# Shaping a minibinder against a Luteimonas acetyltransferase

The surface this binder covers is largely β-sheet: an exposed strand edge beside a helix, a sheet face studded with valine and tryptophan, and a neighboring patch of aromatic and charged side chains. It belongs to a GNAT superfamily N-acetyltransferase from an unclassified Luteimonas, and the sequence shown may be a single domain of that protein. All structures and binding outcomes here come from computer prediction, and none has been measured.

Target sequence: MPALEIVPLQWVIEDAGVLIGGLSAELYLGWLSIHVLWVDEAVRHRGFGTRLLRHAEDAARAQGAHAAFLDTFDWQALAFYRRHGYACFGTLDDFPPGHTRHFLRKSLVAVDAPP

Starting binder, 69 residues: QKTRIKARSRSAMLAFINAAVDNIKKPTSEAELISAMDILLRLIRRQRLSDEELQEIINKASKRFKIKF

Here is the predicted structure of the unmutated complex.
């Protein structure tokens, strides 16, 4: 078995020197695994989450990733990730009872890229 | 004001985790508690924290979420 290399990818976003968000992820096996993306509640919906997500995707792509995946609860940021091209590939129902945990993935490369 | 995205250093990792924990809404329901715990686990599981660093984060979360570990 070849040695497994796990590359941590982590960024923060600051506004006037104040930490307002961040993203924590890993790159391995050609995939970007996103663990946490948060933006300060006071400045949500101003595009900072999109900036962090696109930055992480671009960095992962530059390092050879072809796809990204994550999981989120139905009451969390499901709509945000779906707007950015993530599609559900699995769920855990009643986790907790009455709620659903969603597993999402996105291709980081063009589906019909020219030869 | 100016916004910047920058790579996180090891020394900034704890500041990021602490800020993220402070930004978790204090849970007032079971679903909110599960969300808070899920975020906490993602923040710490992915990091190579020392026992001391982990203890500090757990203590902070225990007080904020009103749970015992």

At the outset, the binder's short strand pairs with the target's edge at Val12 and Glu14. Binder helix 1 lies across target Leu19 and Trp38, while helix 2 runs from target Trp75 and Phe73 past Asp71 to His35 and Glu26.

Every replacement is made in the binder. Each mutant is built from and compared with the baseline, the best design so far.

## Helix 2 and the paired strand

Q: What happens when helix 2 takes Ala31 to Leu and Ile39 to Met?

A: The modelled interface improves, and this mutant becomes the baseline. Ala31 only grazes target Trp75 and His99, whereas leucine rests against both. Met39 likewise turns a marginal contact with target Val36 into packing on Val36 and Trp38. Better filling of hydrophobic space is the likely reason, though the credit cannot be divided.

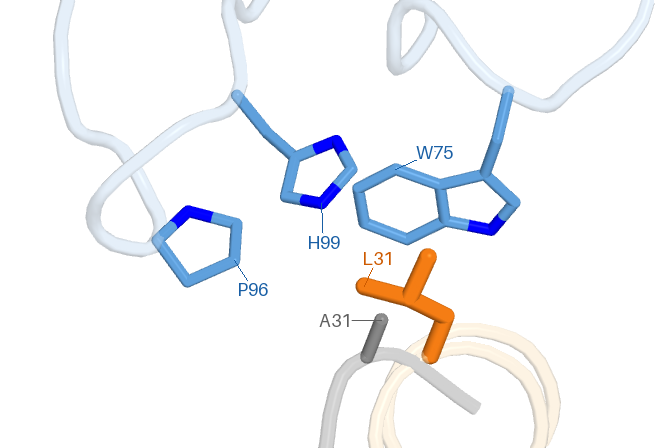
Ala31 to Leu, with the old side chain in gray, the new one in orange, and target Trp75, Pro96 and His99 in blue. Dashes in these pictures mark polar contacts in a single prediction; the text goes by what most predictions agree on, which may be fewer bonds.

Q: How do Ile5 to Leu, Arg8 to Asp, Arg42 to Ala and Gln47 to Arg fare together?

A: The mutant ranks lower. The pose shifts, and strand position 5 exchanges a niche among target Trp11, Ile13, Arg51, Leu52 and His55 for Val12 alone. Loop position 8 lets go of target Gln10, and Ala42 in helix 2 cannot keep arginine's salt bridge to target Asp71. These losses probably outweigh Arg47's new hydrogen bond to target Ser24.

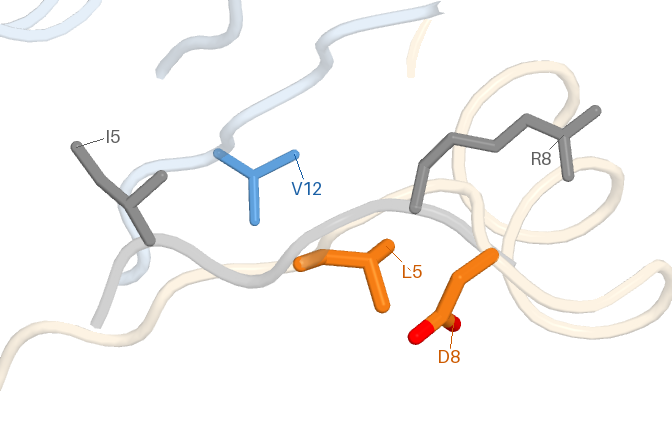
Ile5 to Leu and Arg8 to Asp with target Val12, the old binder laid onto the new pose.

Q: What does Gln47 to Asn do alone?

A: The ranking hardly moves, so the baseline stays. Both amides at this loop position merely brush target Gln10, leaving little to gain or lose.

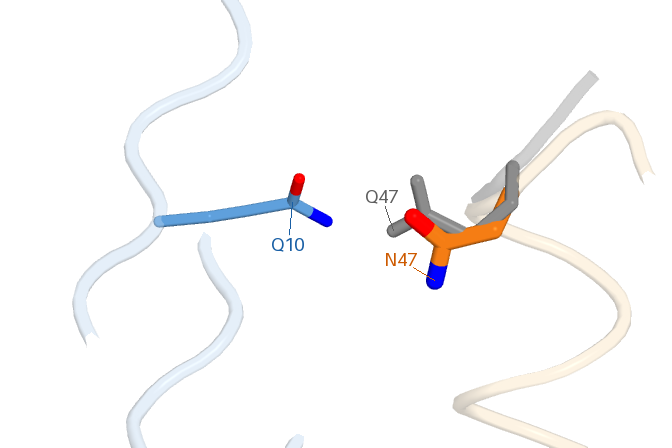
Gln47 to Asn beside target Gln10.

Q: What follows from Ile5 to Asn, Arg8 to Ile, Ala12 to Phe and Asn23 to Glu?

A: The modelled interface deteriorates. Polar Asn5 retains only target Trp11 from isoleucine's niche, and Ile8 loses the backbone hydrogen bond to target Gln10. In helix 1, Phe12 gains contact with target Val12, but Glu23 brings a negative charge near target Asp40. Several of these changes could contribute.

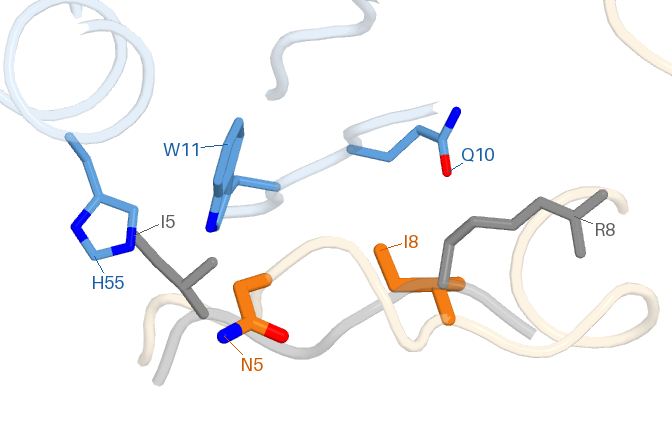
Ile5 to Asn and Arg8 to Ile with target Gln10, Trp11 and His55, the old binder overlaid on the new pose.

Q: Does Arg8 to Lys make a difference?

A: The score is essentially unchanged, and the baseline is kept. Lysine preserves the charge but has no stable target contact, which suggests that arginine's hold on target Gln10 is dispensable.

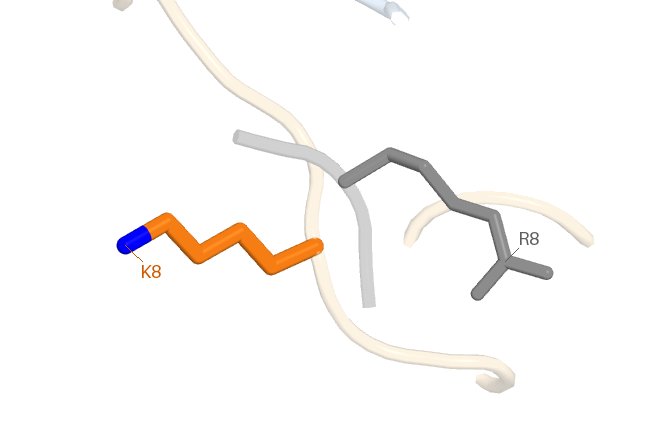
Arg8 to Lys, the old binder overlaid on the new pose, with no target residue near enough to draw.

## The helices on the sheet face

Q: What is the effect of Met13 to Asp, Asp38 to Met, Met39 to Ile and Arg42 to Trp?

A: This mutant is far less likely to bind, by the model. No reliable pose emerges, so its contacts cannot be read. In the baseline, Met13 touches target Gln10, Asp38 meets target Phe73, Met39 covers target Val36 and Trp38, and Arg42 pairs with target Asp71. Putting a bulky neutral ring in place of that arginine is one plausible cause among four.

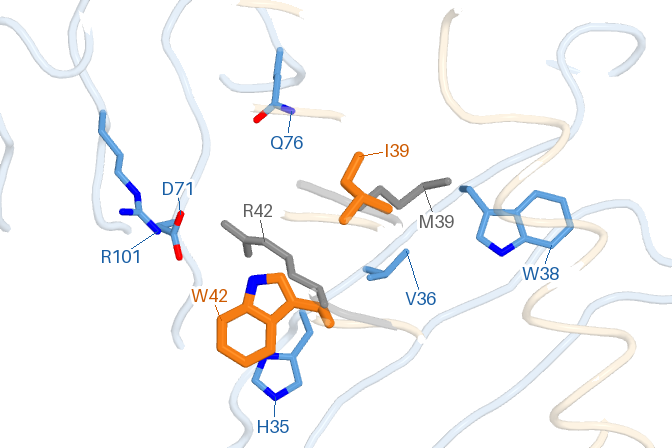
Arg42 to Trp and Met39 to Ile among target His35, Val36, Trp38, Asp71, Gln76 and Arg101.

Q: What about Asp38 to Glu, in helix 2?

A: It ranks level with the baseline and is not kept. The longer acid still lies against target Phe73 and forms a salt bridge with target Arg101, but it also approaches target Asp71. Attraction and repulsion may cancel.

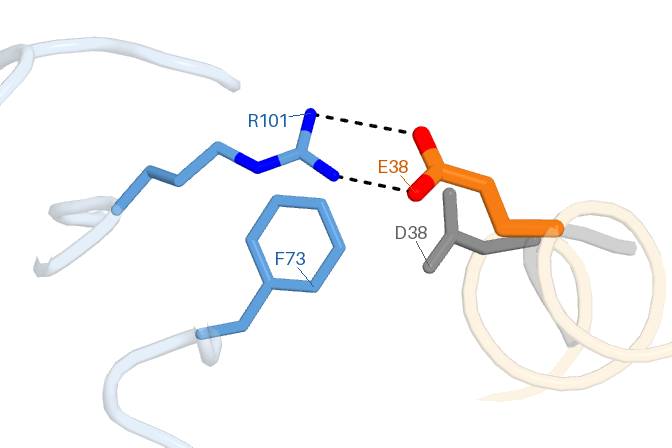
Asp38 to Glu with target Phe73 and Arg101.

Q: How does the binder respond to Gln1 to Arg, Ala20 to Met, Ile34 to Met and Met39 to Phe?

A: The modelled interface is neither better nor worse, so the baseline stands. The previously free N-terminal position gains a salt bridge to target Asp15 but nears target Arg46. Met20 settles onto target Trp38, while Met34 keeps target Trp75 and Pro96 and loses Phe73. Phe39 covers the same residues as methionine, suggesting room for either large hydrophobe.

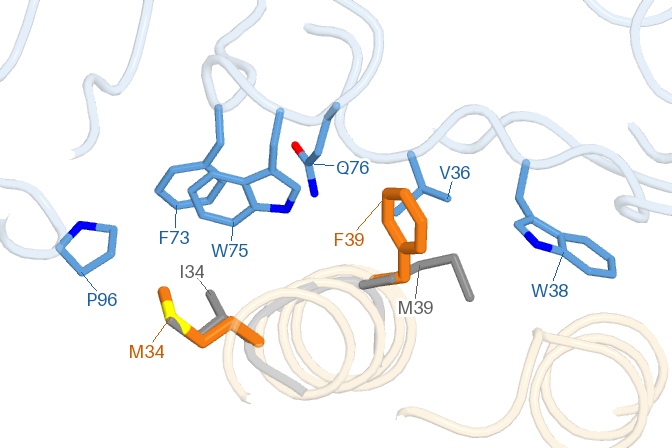
Ile34 to Met and Met39 to Phe against target Val36, Trp38, Phe73, Trp75 and Pro96.

## The strand edge and adjoining helices

Q: Where do Ala7 to Val, Ala15 to Val, Ala20 to Val and Leu43 to Gln leave the design?

A: It is inferior by the score. Val7, just past the strand, reaches target Trp11, Ile13 and His55, while binder Thr3 loses target Ile13, Phe48 and Arg51. In helix 1, Val20 gains target Trp38 and Val15 has no lasting contact. Gln43 keeps target Val36 and adds a hydrogen bond to Ser24. These mixed changes do not clearly explain the drop.

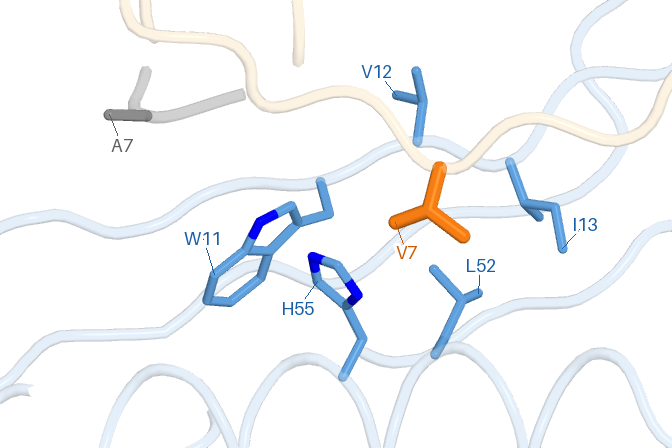
Ala7 to Val near target Trp11, Ile13 and His55, the old binder overlaid on the new pose.

Q: What comes of Ile5 to Thr, Ala7 to Gly, Phe16 to Trp and Leu31 to Phe?

A: The combination is computed to be unfavorable. Thr5 keeps only target Trp11, and Gly7 loses alanine's faint contacts. In helix 1, Trp16 retains target Val12 but trades Leu19, Gly21, Gly22 and Trp38 for Leu23 and Ser24. Phe31 leaves target Trp75 for Pro96. The larger rings may fit less well, though neither is tested alone.

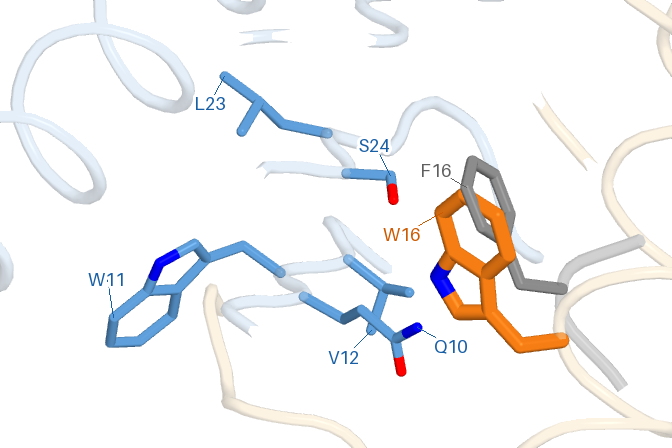
Phe16 to Trp with target Val12, Leu23 and Ser24, the old binder overlaid on the new pose.

Q: What does Lys6 to Pro do within the strand?

A: The mutant ranks higher and becomes the baseline. Lysine's backbone hydrogen bond to target Val12 and its salt bridge to Glu14 give way to proline packing on target Gln10, Trp11 and Val12. The strand slides, so binder Lys2 now pairs with target Glu14 and binder Arg4 with Val12. Proline has no backbone NH to donate and may favor this new alignment. Binder Thr3 leaves target Phe48 and Arg51 here too, so that loss need not be costly.

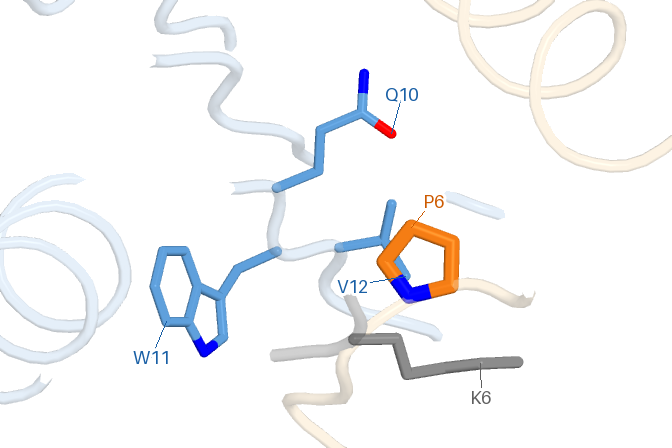
Lys6 to Pro against target Gln10, Trp11 and Val12, the old binder overlaid on the new pose.

Q: How do Ala15 to Glu, Ile34 to Val, Arg42 to Glu and Arg46 to Pro compare?

A: The modelled interface deteriorates sharply. Glu42 faces target Asp71 with like charge where arginine makes a salt bridge. Pro46 gives up a salt bridge to target Glu26 and a hydrogen bond to His35, and may distort helix 2. Glu15 gains target Leu19, while Val34 loses target Pro96. Removing both positive charges from this acidic region is the likeliest explanation.

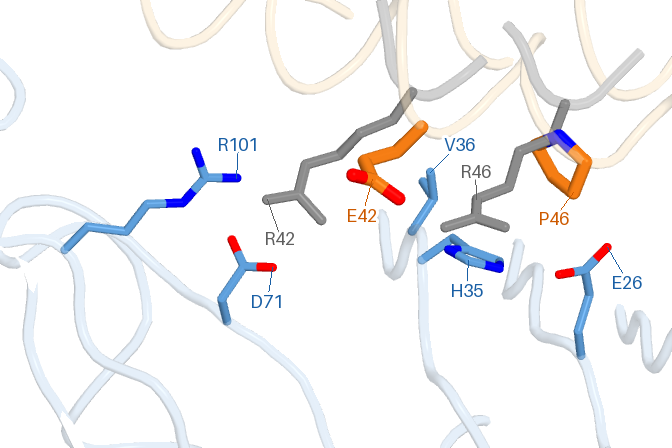
Arg42 to Glu and Arg46 to Pro near target Glu26, His35 and Asp71.

Q: What does Ala7 to Val do by itself?

A: It ranks lower. Valine gains packing and a backbone hydrogen bond at target Gln10, where alanine has no steady partner. However, binder Thr3, Ile5 and Pro6 lose target Ile13, Trp11 and Gln10, respectively. The new contact appears to come at its neighbors' expense.

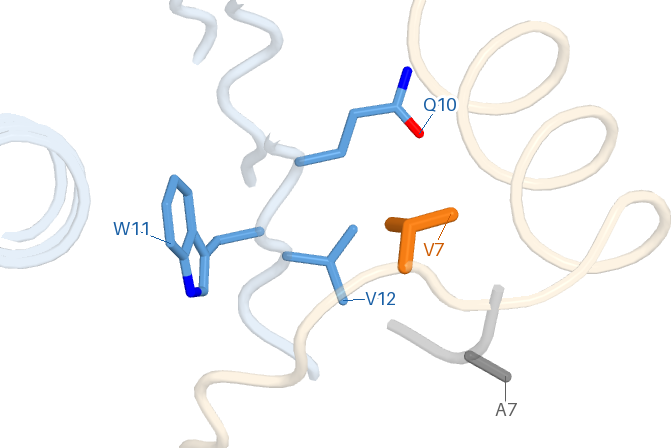
Ala7 to Val with target Gln10, Trp11 and Val12, the old binder overlaid on the new pose.

Q: And Ile5 to Val?

A: The change is computed to be neutral and is not adopted. In the current alignment, position 5 rests only on target Trp11, which the shorter valine also reaches.

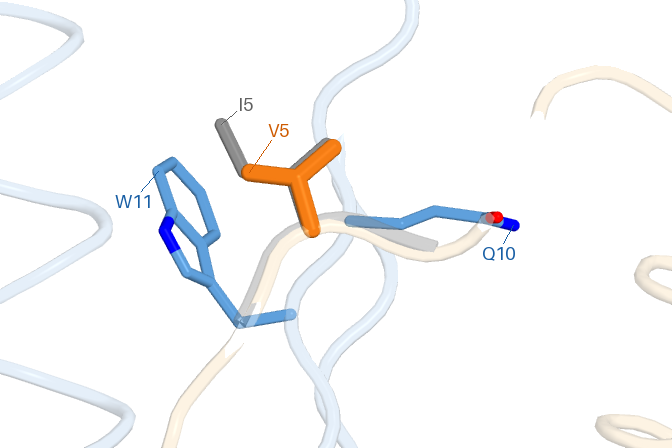
Ile5 to Val beside target Gln10 and Trp11.

Q: What results from Arg4 to Leu, Ile5 to Leu, Ala7 to Val and Asn23 to Ser?

A: The mutant is superior by the score, and all four replacements enter the baseline. Position 4 gives up its salt bridge to target Glu14 and packs among Trp11, Arg51 and His55, much as Ile5 does in the starting design. Leu5 takes over the backbone pairing with target Val12, Val7 pairs with target Gln10, and Ser23 stays on target Trp38 as asparagine does. Leu5 and Val7 both appear in earlier, lower-ranked mutants, so their value seems to depend on the surrounding sequence and strand alignment.

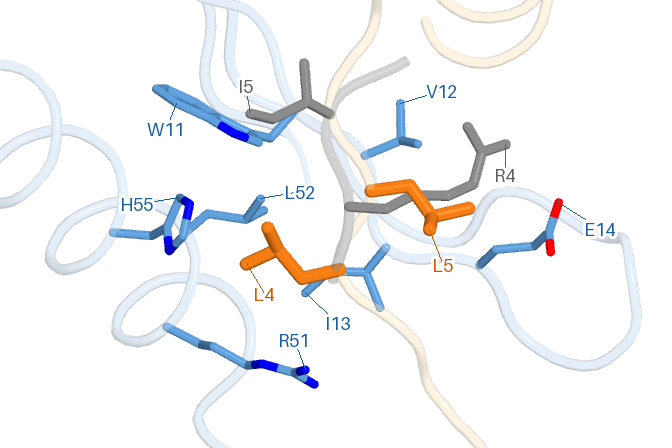
Arg4 to Leu and Ile5 to Leu along target Trp11, Val12, Glu14, Arg51 and His55.

## The interhelical loop and helix 2

Q: What happens with Lys26 to Gly, in the loop after helix 1?

A: By the model, this mutant is more likely to bind, and it becomes the baseline. Neither residue has a steady target contact, so the effect is presumably indirect. Glycine may ease the turn and let helix 1 settle, as binder Phe16 gains packing and Ser23 a hydrogen bond on target Trp38. A salt bridge between binder Asp38 and target Arg101 is lost.

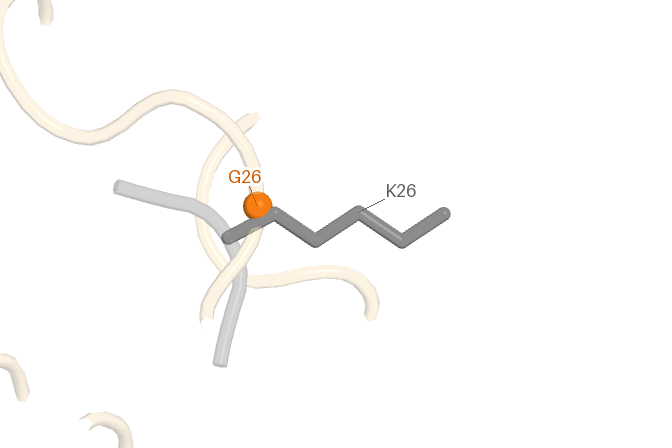
Lys26 to Gly, with no target residue close enough to show.

Q: How do Thr3 to Arg and Arg46 to Lys fare?

A: They rank about even with the baseline, which is retained. Position 3 pairs with target Glu14 through its backbone, which arginine does too. Lys46 keeps the salt bridge to target Glu26, trading a hydrogen bond with His35 for ones with Ser24 and the Ala25 backbone. Either positive side chain seems to serve.

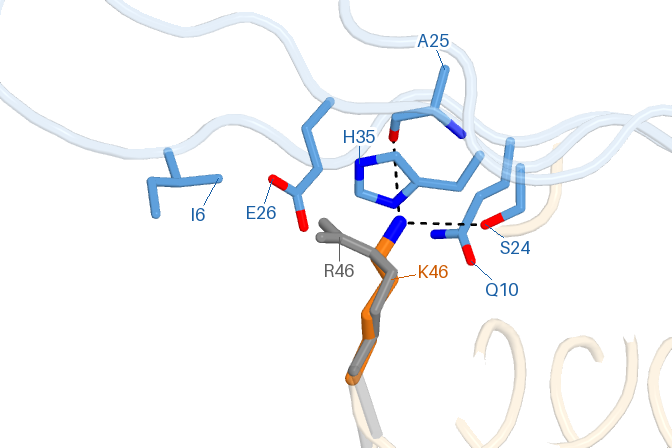
Arg46 to Lys near target Ser24, Ala25, Glu26 and His35.

Q: What is the effect of Ser35 to Gly and Phe65 to Val?

A: The pair is computed to be unfavorable and is dropped. Glycine loses serine's hydrogen bonds to target Trp75 and Gln76 and may loosen helix 2. Position 65, in helix 3, has no steady target contact either way, though a smaller residue could affect the binder's own packing.

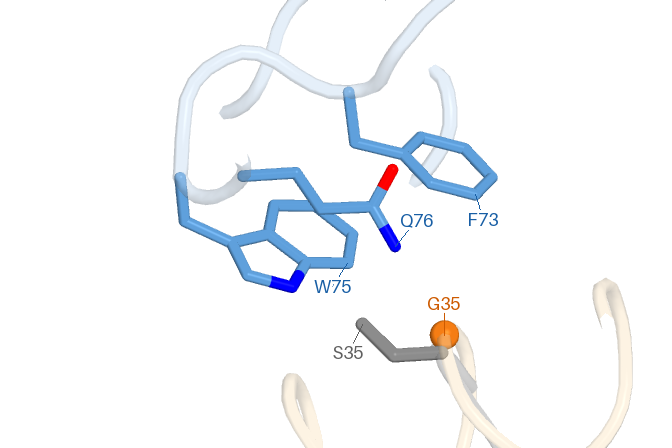
Ser35 to Gly beside target Phe73, Trp75 and Gln76.

## The whole interface

The best design is the baseline reached with Lys26 to Gly. It also carries Arg4 to Leu, Ile5 to Leu, Lys6 to Pro, Ala7 to Val, Asn23 to Ser, Ala31 to Leu and Ile39 to Met. It ranks far above the start, and its interface is predicted with confidence.

Final binder: QKTLLPVRSRSAMLAFINAAVDSIKGPTSELELISAMDMLLRLIRRQRLSDEELQEIINKASKRFKIKF

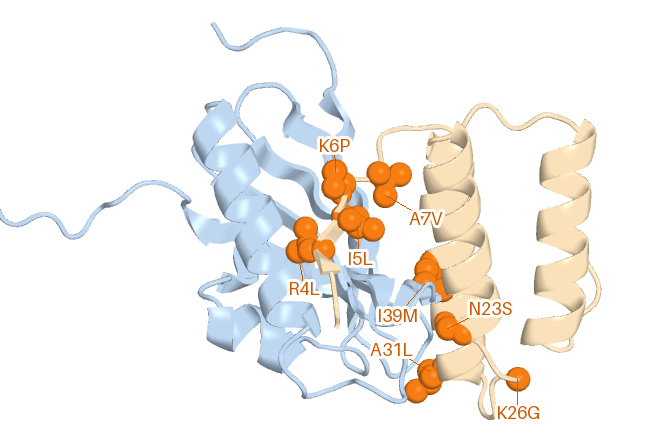
The final complex, with the target in pale blue, the binder in pale orange, and side chains that differ from the start as orange spheres.

Along the target's edge, the predictions favor backbone pairing with Gln10, Val12 and Glu14, supplied here by binder positions 7, 5 and 3. They favor proline at position 6 and a hydrophobic side chain against target Trp11 and His55, here Leu4. Strand residues are best judged together, since one replacement can realign them all.

Across the sheet and aromatic patch, the favored design uses hydrophobic packing: binder Phe16 and Met39 on target Trp38, Met39 and Leu43 on target Val36, and Leu31 and Ile34 around target Trp75. It adds hydrogen bonds from binder Ser23 and Ser35, positive charges at 42 and 46 facing target Asp71 and Glu26, and glycine in the loop at 26.

The predictions argue most strongly against giving up Arg42, although it is never replaced alone. Acids near target Asp71 or Asp40 bring no gain, and proline at 46, glycine at 35, and larger rings at 16 and 31 appear only in lower-ranked mutants.